# A minibinder against the Oxynema hydrogenase maturation protease

The binder covers a patch of the Oxynema hydrogenase maturation protease formed by two helical stretches and nearby loops. One stretch offers a proline beside acidic side chains, and the other a largely hydrophobic face of tryptophan and leucines.

Target sequence: MQISIVGYGNTLRGDDGVGQKIAQIIESWNLPDVRSLALHQLTPELAEELARVDLAVFVDAYPAQNNTERVKVAEIAPGGDRVNSPSLGHTGDPRWILGLAQTLYGSCPEAWWILVPGWDFNFGDRLCENCDRAATEAIHIIETLLRDREDNSCTKSV

Starting minibinder, 87 residues: NEDEEEEKERKRRRARIYRRMLRRLLKKLEKKMREKGVDDESIRELMEFAKEVIEDMEGEDEPSDEVMEAGIKIIEELLELIQELSQ

All structures and binding outcomes here are computed, not measured.

At the start, binder helix 1 surrounds target Glu45 with Arg14, Ile17, Tyr18 and Met21, then continues toward target Thr103 and Leu104. Binder helix 3 lays Ile72, Ile75 and Leu79 across target Pro44, Trp96 and Leu100. Mutations always refer to the binder, and each candidate is built from the best design so far.

## Helices 1 and 3 over the target's helical patch

The first candidate carries K28E and E69F, and it is predicted to bind more loosely than the starting design. In binder helix 1, Lys28 rests against target Thr103, which the shorter glutamate hardly reaches. In helix 3, Glu69 grazes target Gln41, while phenylalanine finds no steady partner. Either loss could matter, and neither mutation is kept.

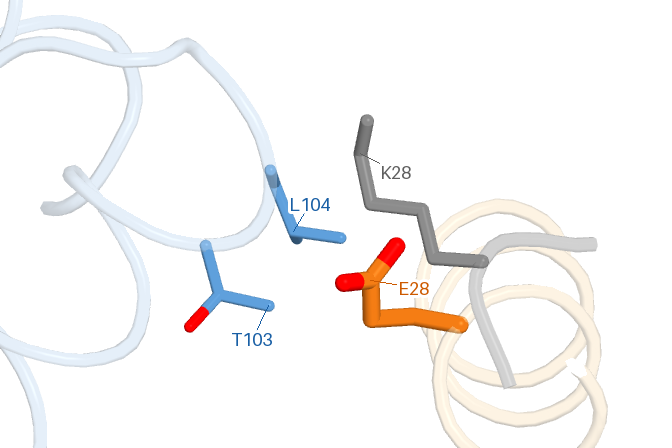
K28E beside target Thr103 and Leu104, with the old side chain gray, the new one orange and target residues blue. Dashes in these pictures mark polar contacts in a single prediction; only those that persist from model to model count as bonds in the text.

For predicted binding, Y18R with E80Q is very harmful. Binder Tyr18 lies against target Pro44 and hydrogen-bonds to Glu45, while binder Glu80 forms a salt bridge with target Arg82. The candidate cannot be placed reliably, perhaps because it gives up both a ring and a charge pair.

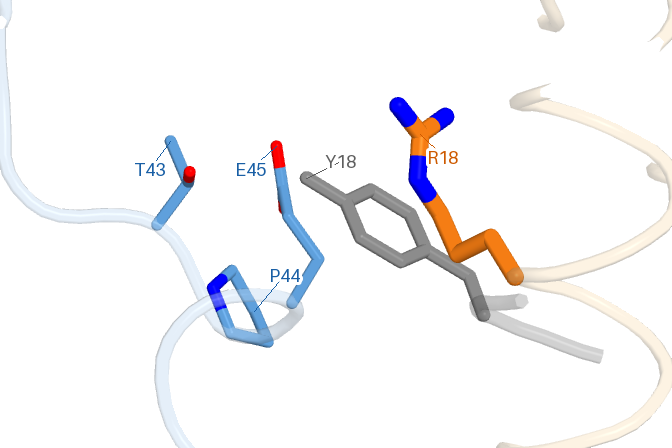
Y18R laid onto the earlier pose, near target Thr43, Pro44 and Glu45.

With M21G and L79K, modelled affinity falls far below that of the best design so far. Binder Met21 touches target Pro44, Glu45 and Leu104, and binder Leu79 fits among target Trp96, Gly99, Leu100 and Thr103. No dependable pose emerges. Glycine removes a side chain and tends to loosen helices, while lysine brings charge to a mostly nonpolar site.

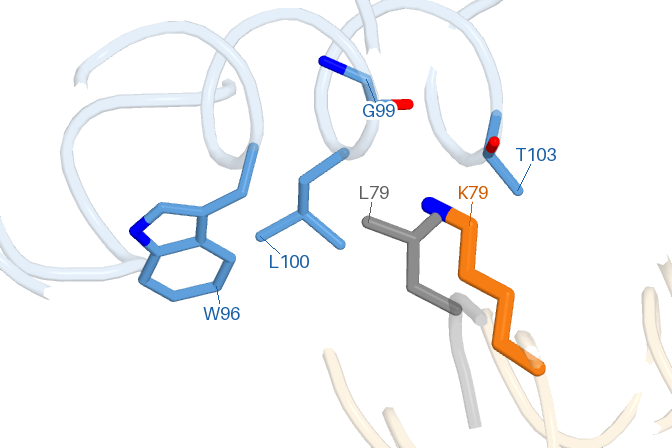
L79K laid onto the earlier pose, among target Trp96, Gly99, Leu100 and Thr103.

Relative to the best design so far, the candidate with R24F, E69D and L79R is expected to bind far worse. Binder Arg24 donates a hydrogen bond to the backbone of target Leu104, which a phenylalanine side chain cannot do. Position 79 again receives a charge, and the marginal binder Glu69 is shortened. The pose is too uncertain to reveal new contacts.

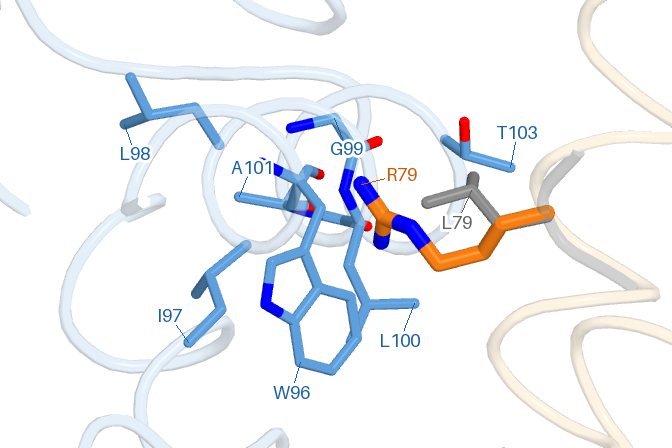
L79R superimposed on the earlier pose, near target Trp96, Leu100 and Thr103.

The binder with Y18T and L25F is a much weaker predicted hit. Threonine probably cannot match the reach of binder Tyr18 toward target Pro44 and Glu45. Farther along helix 1, phenylalanine may crowd the spot where Leu25 meets target Leu100 and Leu104, though there is no trustworthy pose to confirm either idea.

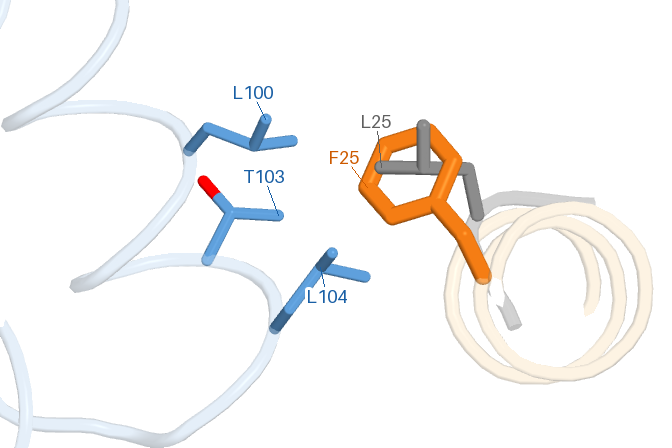
L25F laid onto the earlier pose, beside target Leu100, Thr103 and Leu104.

The binder bearing Y18K and L79Q greatly underperforms the best design so far in the predictions. Flexible polar side chains replace both the ring over target Pro44 and the leucine beside target Trp96. Lost hydrophobic packing may be why the binder finds no settled position.

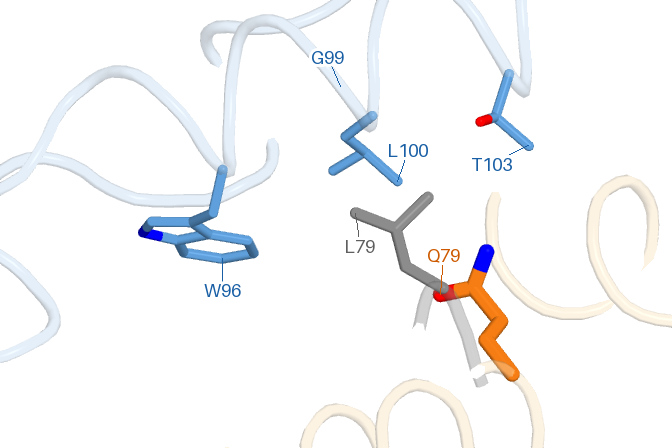
L79Q superimposed on the earlier pose, among target Trp96, Gly99, Leu100 and Thr103.

Next under evaluation are I75V and E76Q, both in helix 3, and the result is a looser predicted binder. Binder residue 75 still touches target Pro44 and Leu100, and residue 76 still leans on target Trp96. These unchanged contacts do not explain the decline.

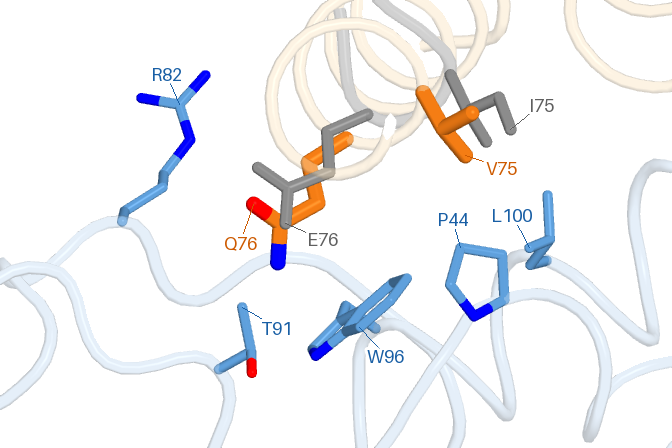
I75V and E76Q with target Pro44, Trp96 and Leu100.

Y18H together with E76I is harmful to computed binding. Binder His18 only brushes target Glu45, without the tyrosine's hydrogen bond, while binder Ile76 keeps target Trp96 and adds Thr91. The pose shifts: binder Leu29 and Lys32 reach target Leu104 and Thr103, but binder Arg14 and Ile17 leave target Glu45. This suggests that the tyrosine helps hold helix 1 in register.

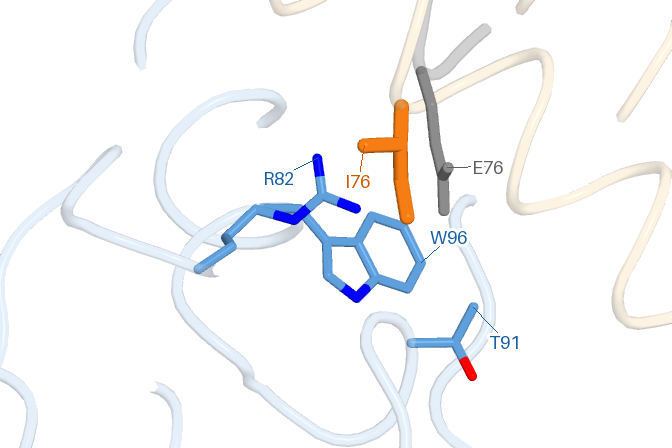
E76I near target Arg82, Thr91 and Trp96.

With L25F and L79V, predicted affinity is sharply diminished. Both original leucines touch target Leu100, one from each binder helix, and the new contacts cannot be assigned with confidence. Both replacements are hydrophobic, so shape may be the problem: phenylalanine is bulkier, and valine is shorter and less suited to a helix.

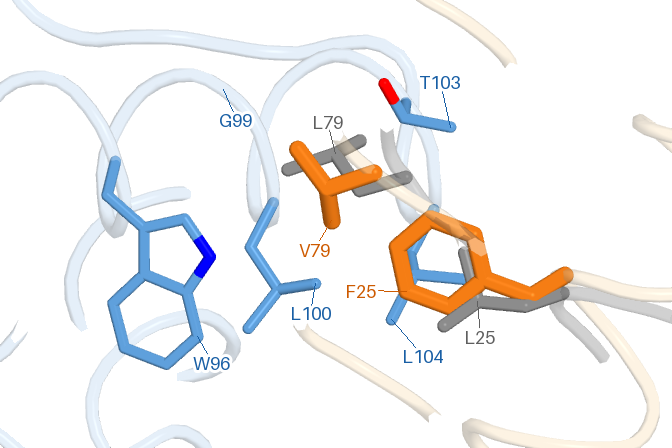
L25F and L79V with target Trp96, Leu100, Thr103 and Leu104.

Compared with the best design so far, Y18R with R24K is expected to bind far worse. The original helix 1 residues hydrogen-bond to target Glu45 and the Leu104 backbone, respectively, and the candidate has no reliable pose. Lysine keeps the charge at binder position 24 but has less reach, while position 18 again loses its ring.

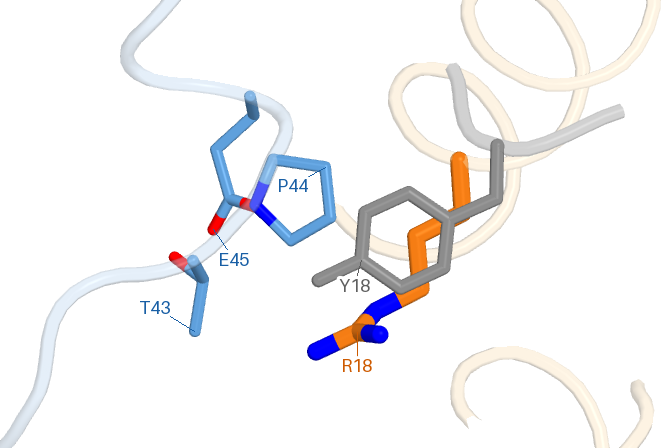
Y18R laid onto the earlier pose, beside target Thr43, Pro44 and Glu45.

M21W and I82N give a much weaker hit in the model. Tryptophan may be too large for the space binder Met21 occupies between target Pro44 and Leu104. Asparagine puts a polar group where binder Ile82 meets target Thr103. No convincing pose results, and the starting design remains the best so far.

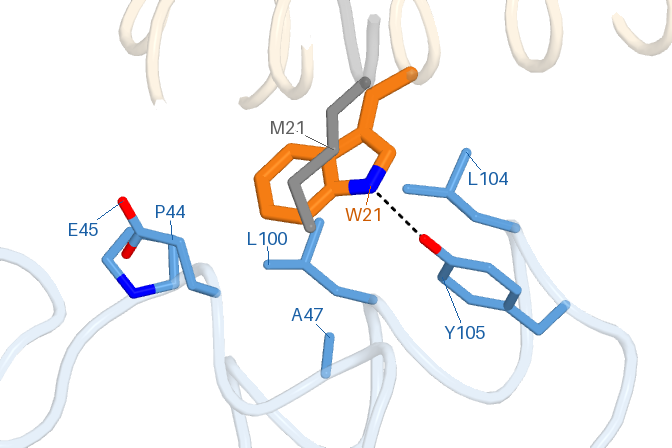
M21W among target Pro44, Glu45, Leu104 and Tyr105.

## Around target Trp96 and the neighboring loop

The binder bearing E76R and L79Y is predicted to outperform the best design so far. Binder Arg76 stays against target Trp96, and binder Tyr79 keeps the leucine's target partners Trp96, Gly99, Leu100 and Thr103. A flat ring may cover the surface over a glycine more fully, although neither mutation is tested alone. Elsewhere, binder Arg20 gains a salt bridge to target Glu48 and binder Glu69 a hydrogen bond to target Gln41, while binder Ile82 leaves target Thr103. Both mutations are carried forward.

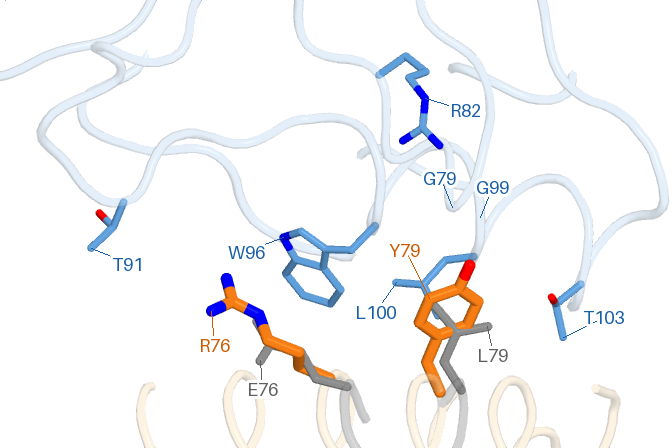
L79Y and E76R with target Arg82, Trp96, Gly99 and Leu100.

The next candidate adds Y79W and E80F, and it is a tighter predicted binder than the best design so far. Binder Trp79 keeps the tyrosine's contacts, reaches target Gly79, and hydrogen-bonds to target Thr103 and the Gly99 backbone. Binder Glu80 has no steady partner by this stage, whereas Phe80 lies against target Gly80, Asp81, Arg82 and Trp96. Binder Arg76 also gains hydrogen bonds to that loop's backbone. The added grip on the loop plausibly outweighs losses in helix 1, including the Arg20 salt bridge. Both mutations are kept.

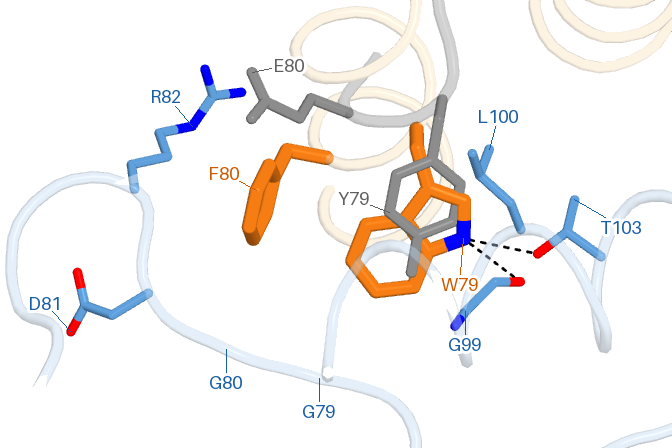
Y79W and E80F beside target Gly79, Gly80, Asp81, Arg82 and Thr103.

## The target Glu45 side and the interface rim

For modelled binding, the combination of Y18R, E69Q and W79Y is harmful. Binder Arg18 forms a salt bridge with target Glu45 but no longer covers Pro44, and binder Arg14 and Ile17 lose that glutamate. The new charge pair thus seems merely to replace an old one. Binder Gln69 retains the hydrogen bond to target Gln41, and binder Tyr79 trades the tryptophan's hydrogen bonds for one to the backbone of target Gly79. None of the mutations is kept.

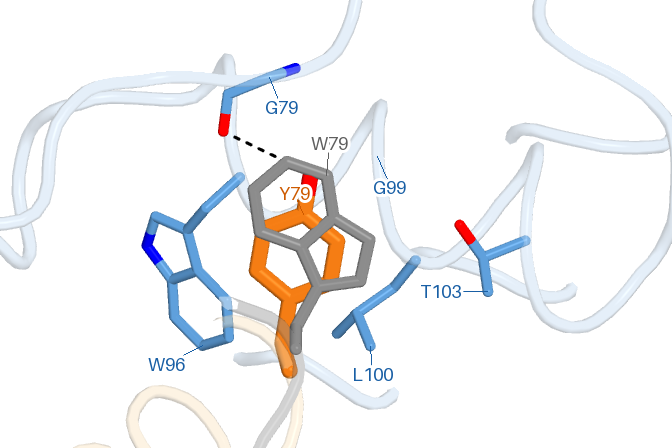
W79Y among target Gly79, Trp96, Gly99, Leu100 and Thr103.

With K73D and E84A in helix 3, predicted affinity stays about the same. Binder position 73 has no steady target contact in either form. Ala84 gives up a salt bridge with target Arg82, which suggests that this peripheral pair contributes little. The best design so far is unchanged.

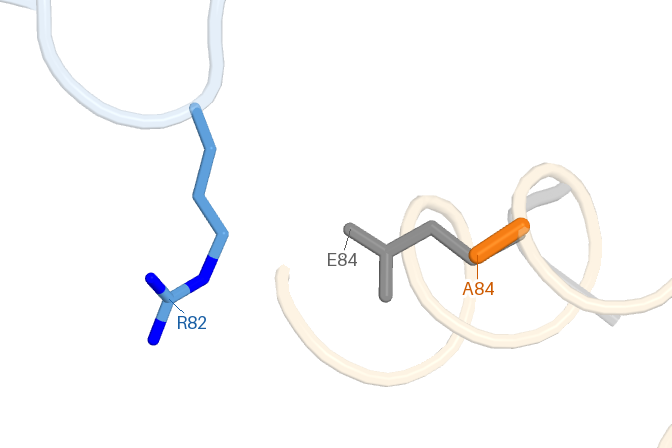
E84A beside target Arg82.

Relative to the best design so far, Y18R with K28L is predicted to bind far worse. Binder Arg18 again pairs with target Glu45 without covering Pro44, and binder residue 28 moves from target Thr103 to Leu104 and Tyr105. The pose shifts, bringing binder Asp65 to target His40 and pulling binder Arg24 off target Leu104. The new contacts apparently do not make up for the original arrangement.

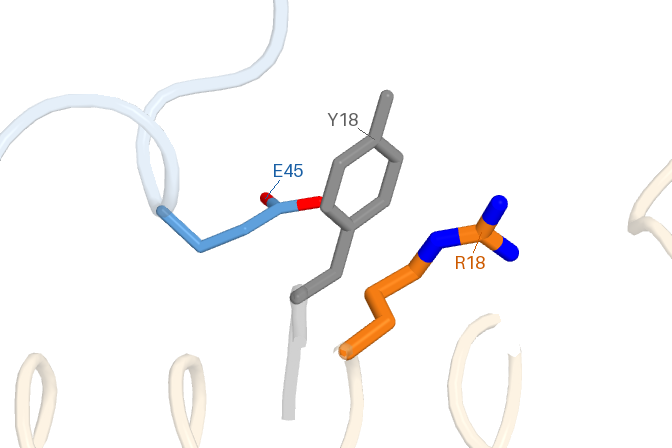
Y18R beside target Glu45, with the old binder laid onto the new pose.

## Along binder helix 3

The binder with I72P and F80E is a much weaker computed hit. Binder Pro72 keeps target Pro44 but loses Trp96, and proline may also distort the helix. Binder Glu80 scarcely reaches target Arg82, giving up the phenylalanine's broad loop contact, and binder Arg76 loses its hydrogen bond to target Asp81. Either mutation could account for much of the drop.

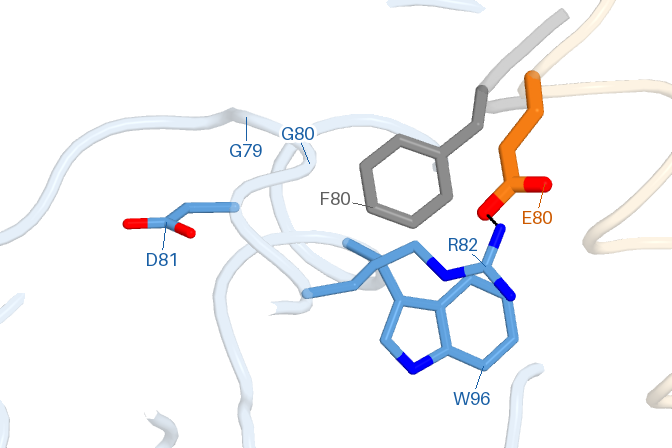
F80E near target Gly80, Asp81, Arg82 and Trp96.

The binder bearing F49E, W79Y and Q83L outperforms the best design so far in the predictions. Binder Tyr79 hydrogen-bonds to the backbone of target Gly79 and still covers Trp96, Gly99 and Leu100, though it releases Thr103. Binder Gln83 only skims target Thr103, whereas Leu83 settles against target Gly79. Position 49, in binder helix 2, has no steady target contact before or after, so contacts explain no role for it.

Binder Arg20 regains its salt bridge and Lys28 hydrogen-bonds to the backbone of target Thr103, while binder Arg24 and Glu69 lose their hydrogen bonds. Because W79Y also appears in a poorer candidate, its value may depend on neighbors such as Leu83. All three mutations are kept.

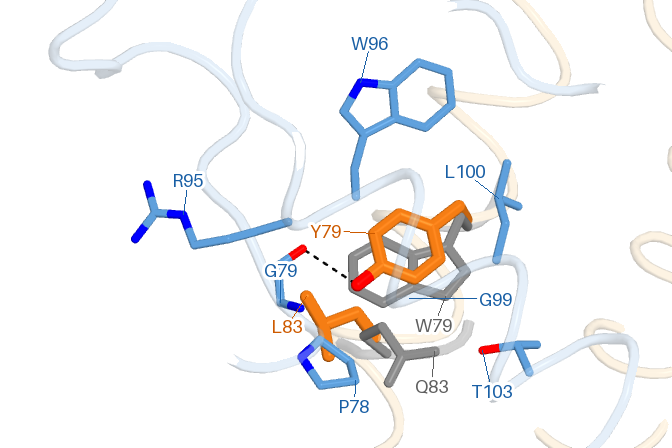
W79Y and Q83L with target Pro78, Gly79, Trp96 and Thr103.

## The whole interface

The best design overall carries F49E, E76R, L79Y, E80F and Q83L. It is predicted to bind far better than the start, with a confidently modelled interface.

Final sequence: NEDEEEEKERKRRRARIYRRMLRRLLKKLEKKMREKGVDDESIRELMEEAKEVIEDMEGEDEPSDEVMEAGIKIIRELYFLILELSQ

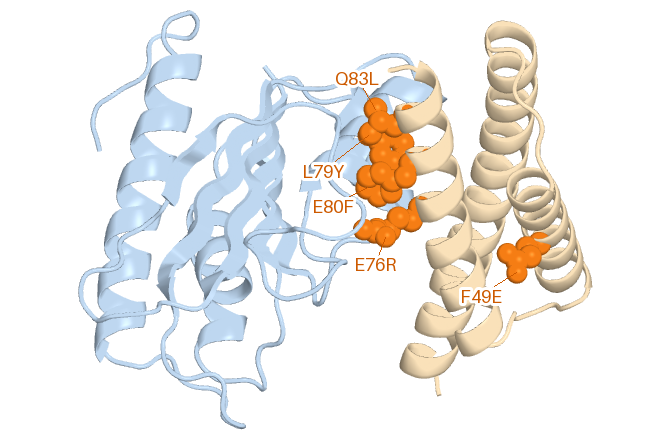
The final complex, with the target pale blue, the binder pale orange and side chains that differ from the start as orange spheres.

Since every candidate combines mutations, preferences at single positions are inferences. On binder helix 1, the predictions favor Tyr18 over target Pro44 and Glu45, with binder Arg14 supplying the salt bridge. They also favor medium-sized hydrophobic side chains at binder positions 21, 25, 72 and 75, covering target Pro44, Leu100 and Leu104.

On helix 3, they favor aromatic rings at 79 and 80 that span target Trp96 and the loop from Gly79 to Arg82. Binder Arg76 supports these with hydrogen bonds to the loop's backbone, and Leu83 adds nonpolar contact. The salt bridge from binder Glu84 appears dispensable.

The predictions disfavor replacing binder Tyr18, even with a positive residue facing the target's glutamate. They also argue against valine or flexible polar side chains at 79, glycine or tryptophan at 21, phenylalanine at 25, and proline at 72 together with loss of the ring at 80.